# Design review of a minibinder for a lumazine-binding protein

The target is a lumazine-binding protein, or possibly one domain of it. Its site spans a helix carrying Lys86, Ser87 and Lys90, neighbouring loops, and strands that present the aromatic rings of Tyr79, Phe120, Phe123 and Tyr147.

Target sequence: MKALIKTLAATALFAVSTSVMAARDPEIKSGKVSINLSTADFALGHYIAVTTKGQSAGVEQLFATDFKQTIQASHAHTYGRNALVKSLKKQKGEILNCKVNIKIVEKSTDCMIAKIVLTFEHFSMTDLVTLVYADGNWKASRSIHSYN

The binder has 94 residues and meets the site mainly through its second and fifth helices.

Starting design: SAEEEFKELIKALMDVRKNGKPASGTTLNIGEVITKTRDIFASGPKLLTRVILESKDPDDEVVRQLRKAIKKAEGDPDVLALLAEHTLIKVLQK

All structures and binding outcomes here are computed predictions, and none comes from an experiment. Each candidate is built on and compared with the working design, the best one so far. Replacements always name binder residues.

1. Ile30Val/Leu48Ala shortens two side chains. Ile30, in helix 2, rests against target His122 and Phe123, while Leu48, in helix 3, has no lasting contact with the target. This variant may well bind far more tightly than the start, and it becomes the working design. Val30 keeps both partners, Ala48 stays off the interface, and the backbone of binder Gly20 gains a hydrogen bond to target His122. The smaller valine may let this edge settle better, though neither replacement can be credited separately.

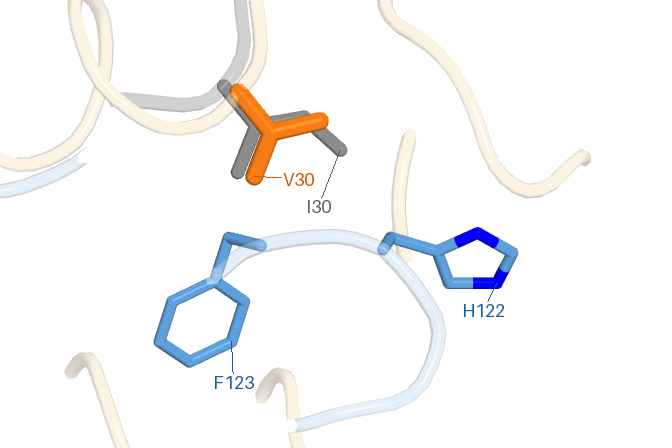
Ile30Val beside target His122 and Phe123, with the old side chain gray, the new one orange and target residues blue. Throughout, dashed lines are the polar contacts of just the one model drawn; the text follows the consensus of the predictions, so the two can differ.

2. Gly31Pro/Arg38Leu alters helix 2, where Gly31 only grazes target Phe123, Tyr147 and Asn148, and Arg38 lies against target Ile71. The predicted consequence is strengthened binding, and both replacements are carried forward. Pro31 packs against the residues glycine grazed, and Leu38 turns to target Tyr147. Binder Thr35 also reaches that ring, and binder Asp39 gains a hydrogen bond to the backbone of target Ser74. Better nonpolar cover for the aromatic rings plausibly explains the joint gain.

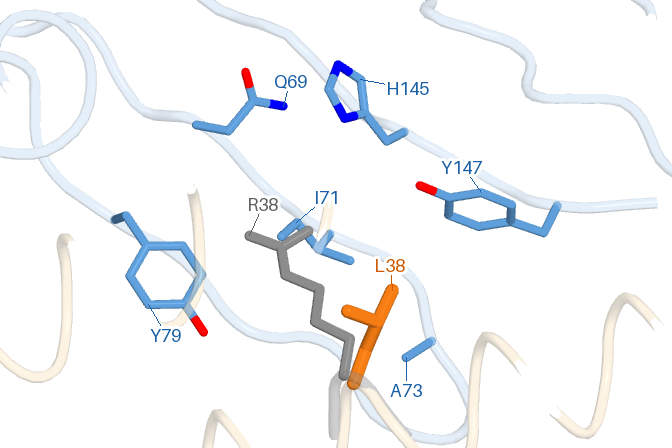
Arg38Leu among target Ile71, Tyr79, His145 and Tyr147.

3. Leu38Arg/Val79Tyr restores arginine where leucine touches target Tyr147, and enlarges a helix 5 valine seated on target Ala83, Lys86 and Ser87. Under this variant, interaction is predicted to be strongly disfavoured, so the working design stands. Arg38 returns to target Ile71, binder Thr35 and Asp39 lose the contacts just gained, and Tyr79 loses target Ala83. The arginine probably unsettles helix 2, and tyrosine may be too bulky against the target helix, but their shares are unresolved.

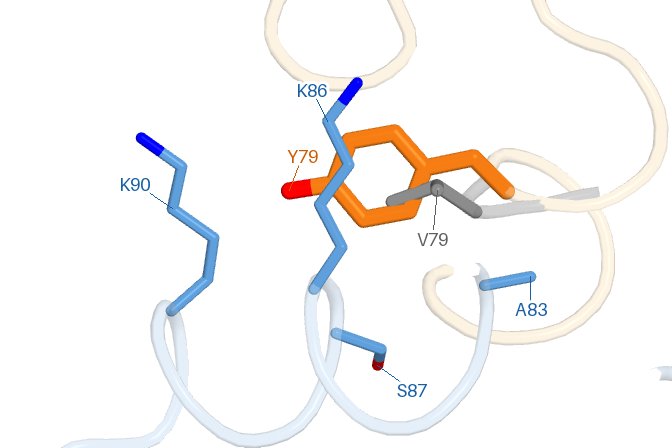
Val79Tyr beside target Ala83, Lys86, Ser87 and Lys90.

4. Pro31Gln/Asp39Gln replaces the proline on target Phe123, Tyr147 and Asn148, and an aspartate that hydrogen-bonds to target Ser74, His75 and His77. If tested, it is expected to come out about level with the working design, and it is not kept. Gln31 loses target Phe123, while Gln39 bonds only to target Ser74 and touches Ala73. Neither proline nor the full aspartate network appears essential.

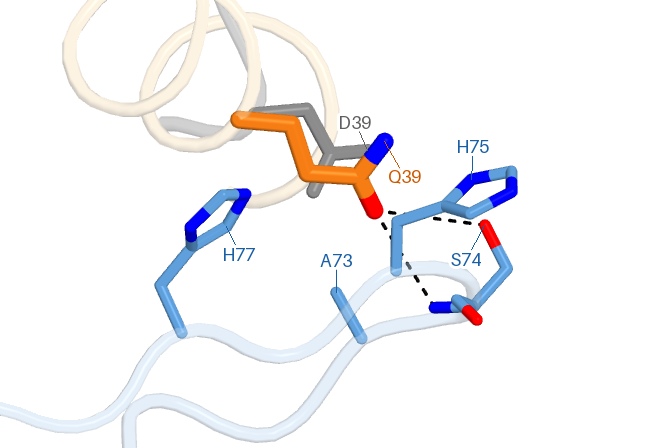
Asp39Gln with target Ala73, Ser74, His75 and His77.

5. Ala42Gly/Gly44Asp removes a methyl group resting on target His77 and adds charge at a loop position with no stable target contact. This candidate may well bind about as tightly as the working design, which stays. Gly42 only brushes target His77 and Tyr79, and Asp44 finds no partner. Binder Asp39 trades its bonds to target Ser74 for new ones to His75 and His77, perhaps offsetting the lost packing.

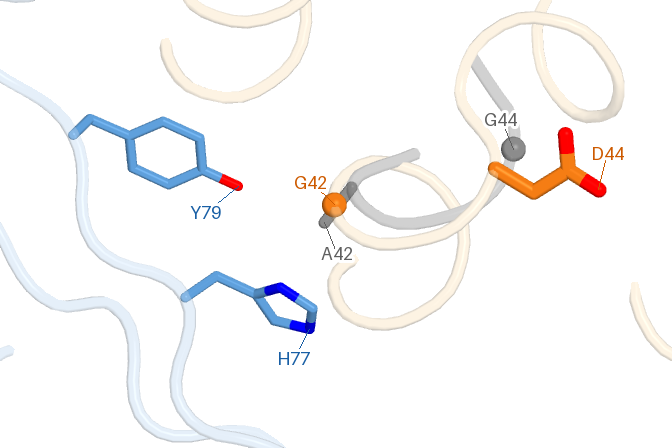
Ala42Gly/Gly44Asp shown with target His77 and Tyr79.

6. Thr35Val/Ala42Gly again trims the alanine on target His77, and swaps a hydroxyl for a methyl where Thr35 meets target Ala73 and Tyr147. The modelled consequence is preserved binding, and neither replacement is adopted. Val35 keeps both partners and Gly42 again makes little contact. Threonine's hydroxyl therefore seems dispensable.

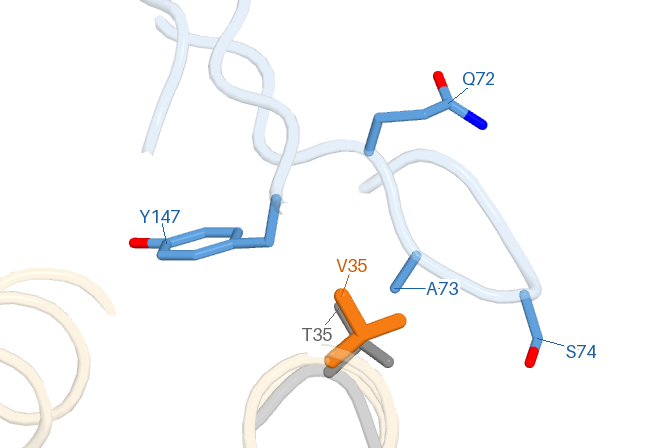
Thr35Val near target Ala73, Ser74 and Tyr147.

7. Leu38Met/Asp39Glu lengthens the leucine on target Tyr147 and the aspartate bonded to target Ser74, His75 and His77. Interaction is predicted to be essentially unaffected, leaving the working design in place. Met38 shifts to target Ile71, and Glu39 keeps the bonds to the target backbone. Arginine also touches Ile71, so any drawback it has at position 38 may lie more in its charge than in that contact.

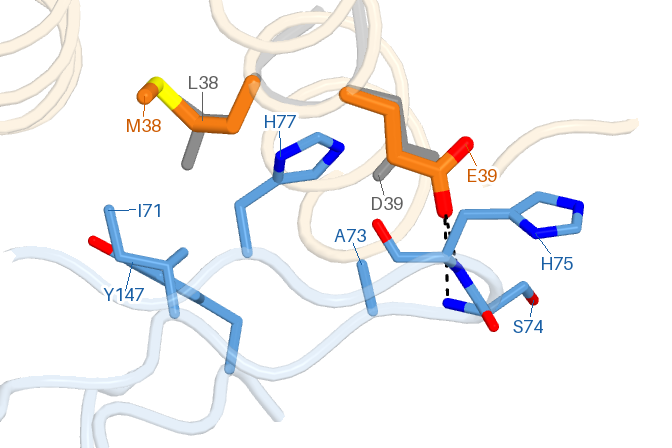
Leu38Met/Asp39Glu with target Ile71, Ser74, His75, His77 and Tyr147.

8. Thr35Leu/Asp39Glu enlarges the threonine on target Ala73 and Tyr147, along with the aspartate bonded around target Ser74. In a test, it would be expected to finish level with the working design, and it is set aside. Leu35 touches only target Tyr147, and Glu39 rests on target Ala73 without hydrogen bonds. The bonds from position 39 thus seem to add little, perhaps because water serves those groups equally well.

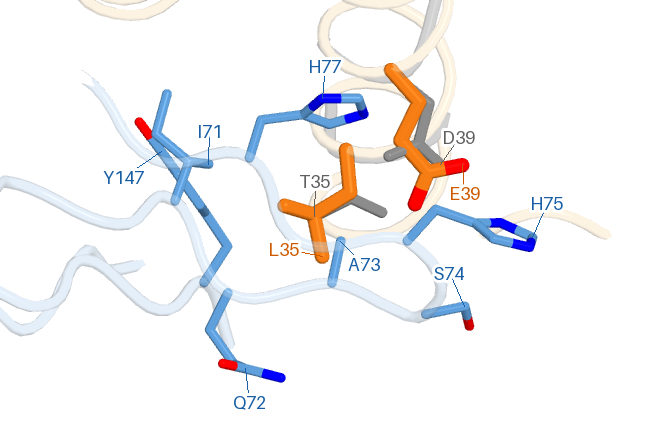
Thr35Leu/Asp39Glu with target Ala73, Ser74, His75, His77 and Tyr147.

9. Ile34Gln/Lys90Gln replaces an isoleucine on target Phe123 and Tyr147, and a binder lysine salt-bridged to target Glu94. The variant may well bind as tightly as the working design, which is retained. Gln34 lies on the same rings, and Gln90 touches target Glu94 without the charge pair. Glutamine's methylene groups may supply enough packing, and this salt bridge looks optional.

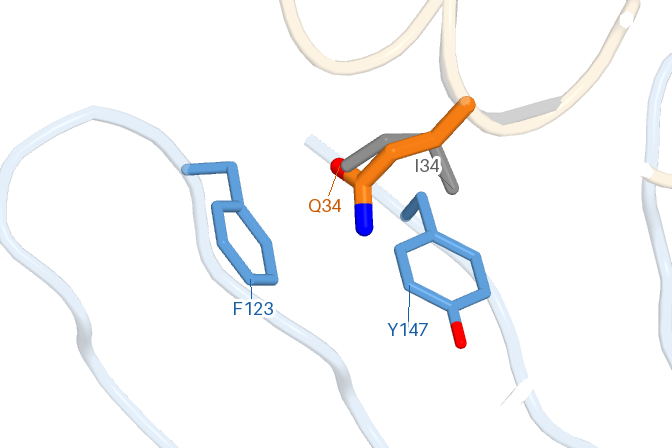
Ile34Gln against target Phe123 and Tyr147.

10. Ala2Asp/Lys90Arg changes a helix 1 alanine outside the interface and the lysine paired with target Glu94. The computed consequence is preserved binding, with nothing carried forward. Asp2 stays clear of the target, while Arg90 keeps the salt bridge and reaches target Leu96. The extra contact brings no evident benefit.

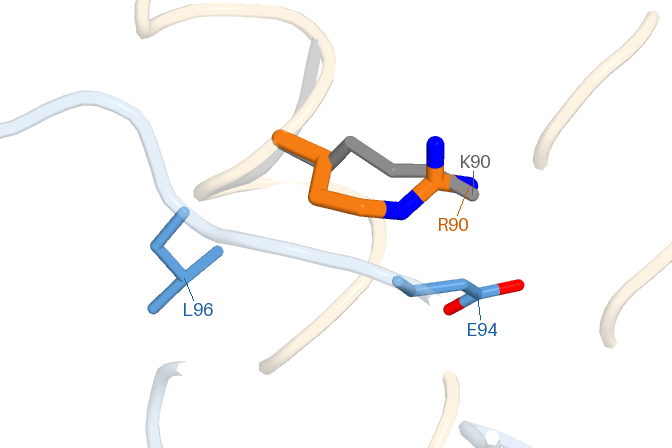
Lys90Arg beside target Glu94 and Leu96.

11. Thr35Leu/Glu85Phe changes the threonine on target Ala73 and Tyr147, and a helix 5 glutamate that touches target Ile71 and hydrogen-bonds to His145 and Tyr147. Under this variant, interaction is predicted to be disfavoured, and it is dropped. Leu35 keeps threonine's partners, but Phe85 loses the hydrogen bonds and touches only target Tyr147. Since Leu35 is tolerated in candidate 8, the likelier cause is phenylalanine, which offers no polar group to the target's imidazole and hydroxyl.

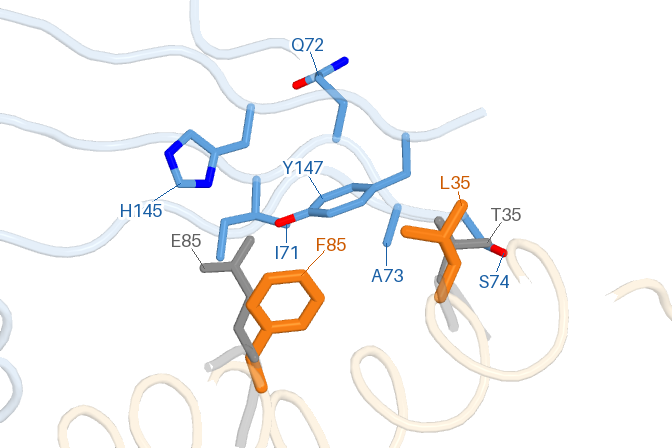
Thr35Leu/Glu85Phe with target Ile71, Ala73, His145 and Tyr147.

12. Ala73Met/Glu85Gln enlarges a helix 4 alanine with no regular target partner and neutralises the glutamate bonded to target His145 and Tyr147. If tested, it is expected to match the working design, which remains unchanged. Met73 gains no contact, and Gln85 reproduces glutamate's packing and hydrogen bonds. Position 85 apparently depends on hydrogen bonding more than on charge.

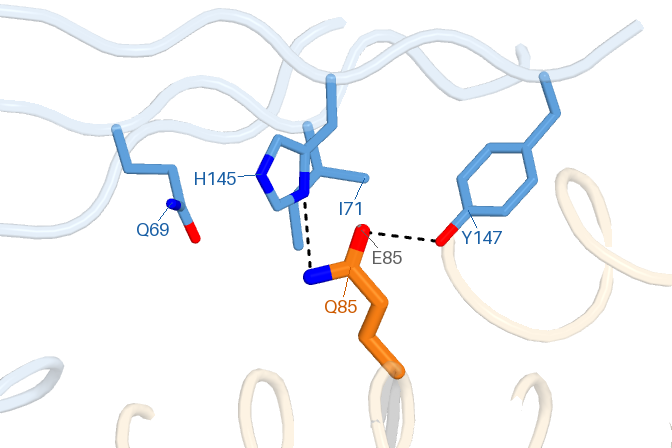
Glu85Gln among target Gln69, Ile71, His145 and Tyr147.

13. Asp78Val/Lys94Arg replaces an aspartate lying on target Tyr79 and the terminal lysine paired with target Glu121. This candidate may well bind about as tightly as the working design and is not taken up. Val78 adds target Ala83 to the existing contact, and Arg94 keeps the salt bridge. Both seem to fill the roles of the residues they replace.

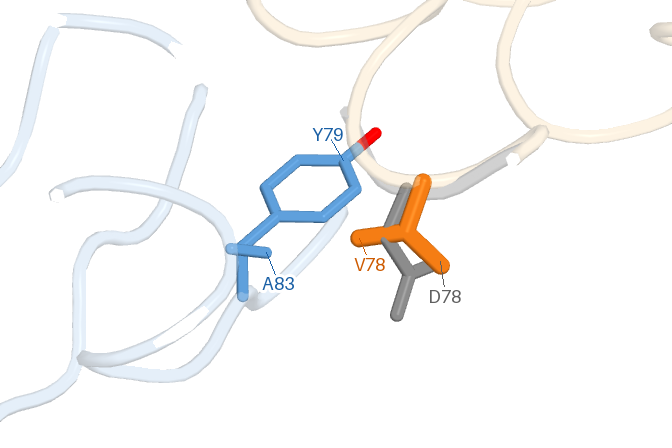
Asp78Val beside target Tyr79 and Ala83.

14. Leu83Trp/Glu85Val enlarges a leucine on target Ser87 and Lys90, and shortens the glutamate bonded to target His145 and Tyr147. The predicted consequence is weakened binding, so the working design holds. Val85 loses the bonds and scarcely reaches target Tyr147. Trp83 lies on target Lys90 and Gln91, while binder Lys72 loses its hold on target Lys90. The missing bonds at position 85 echo candidate 11, although tryptophan's bulk may also contribute.

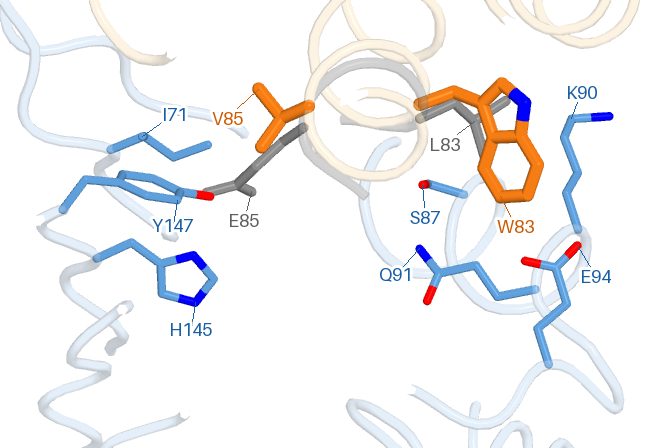
Leu83Trp/Glu85Val with target Ser87, Lys90, Gln91, His145 and Tyr147.

15. Ile89Met/Leu92Met changes an isoleucine nestled among target Leu96, Phe120, Phe123 and Tyr147, and a leucine on target Phe123. Interaction is modelled as largely unaffected, and the pair is not kept. Met89 exchanges target Tyr147 for Met125, Met92 keeps its partner, and binder His86 loses its hydrogen bonds to target Gln91 and Glu94. This hydrophobic patch seems to accept flexible side chains of similar size.

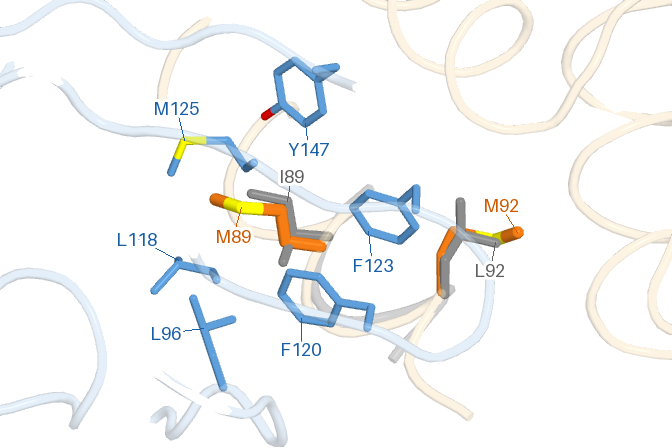
Ile89Met/Leu92Met against target Leu96, Phe120, Phe123, Met125 and Tyr147.

The best design overall is candidate 2, which carries Ile30Val/Gly31Pro/Arg38Leu/Leu48Ala. It is predicted to bind far better than the start, and its interface is modelled with confidence.

Final design: SAEEEFKELIKALMDVRKNGKPASGTTLNVPEVITKTLDIFASGPKLATRVILESKDPDDEVVRQLRKAIKKAEGDPDVLALLAEHTLIKVLQK

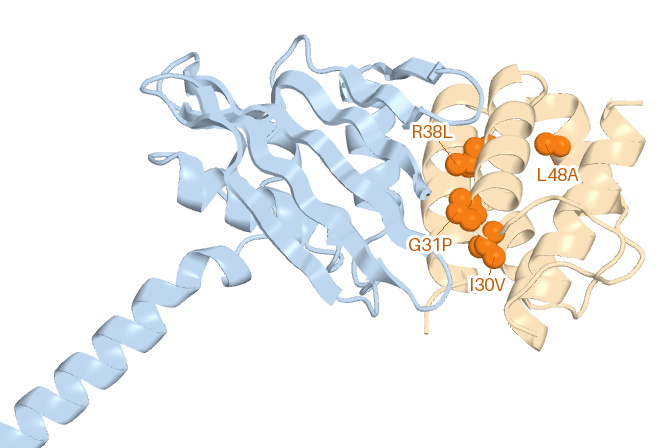
The whole final complex, with the target pale blue, the binder pale orange and side chains that differ from the start as orange spheres.

The predictions favour a binder that covers target Phe123, Tyr147 and their neighbours with compact, mostly nonpolar side chains. Binder Val30, Pro31, Ile34, Thr35 and Leu38 do this from helix 2, and Ile89 and Leu92 from helix 5. The gains come in pairs, Val30 with Ala48 and Pro31 with Leu38, so each pair is best kept together. In the combinations tried, glutamine is tolerated at binder positions 31 and 34, methionine at 38, 89 and 92, and several polar residues at 39 and 90.

At binder position 85, the predictions favour glutamate or glutamine, able to hydrogen-bond to target His145 and Tyr147. Binder Lys72, Leu82 and His86 also line the interface, but no candidate varies them. The changes to avoid, each seen only alongside another replacement, are a nonpolar residue at 85, a return to arginine at 38, and large aromatic side chains at 79 or 83, where the binder meets the target helix.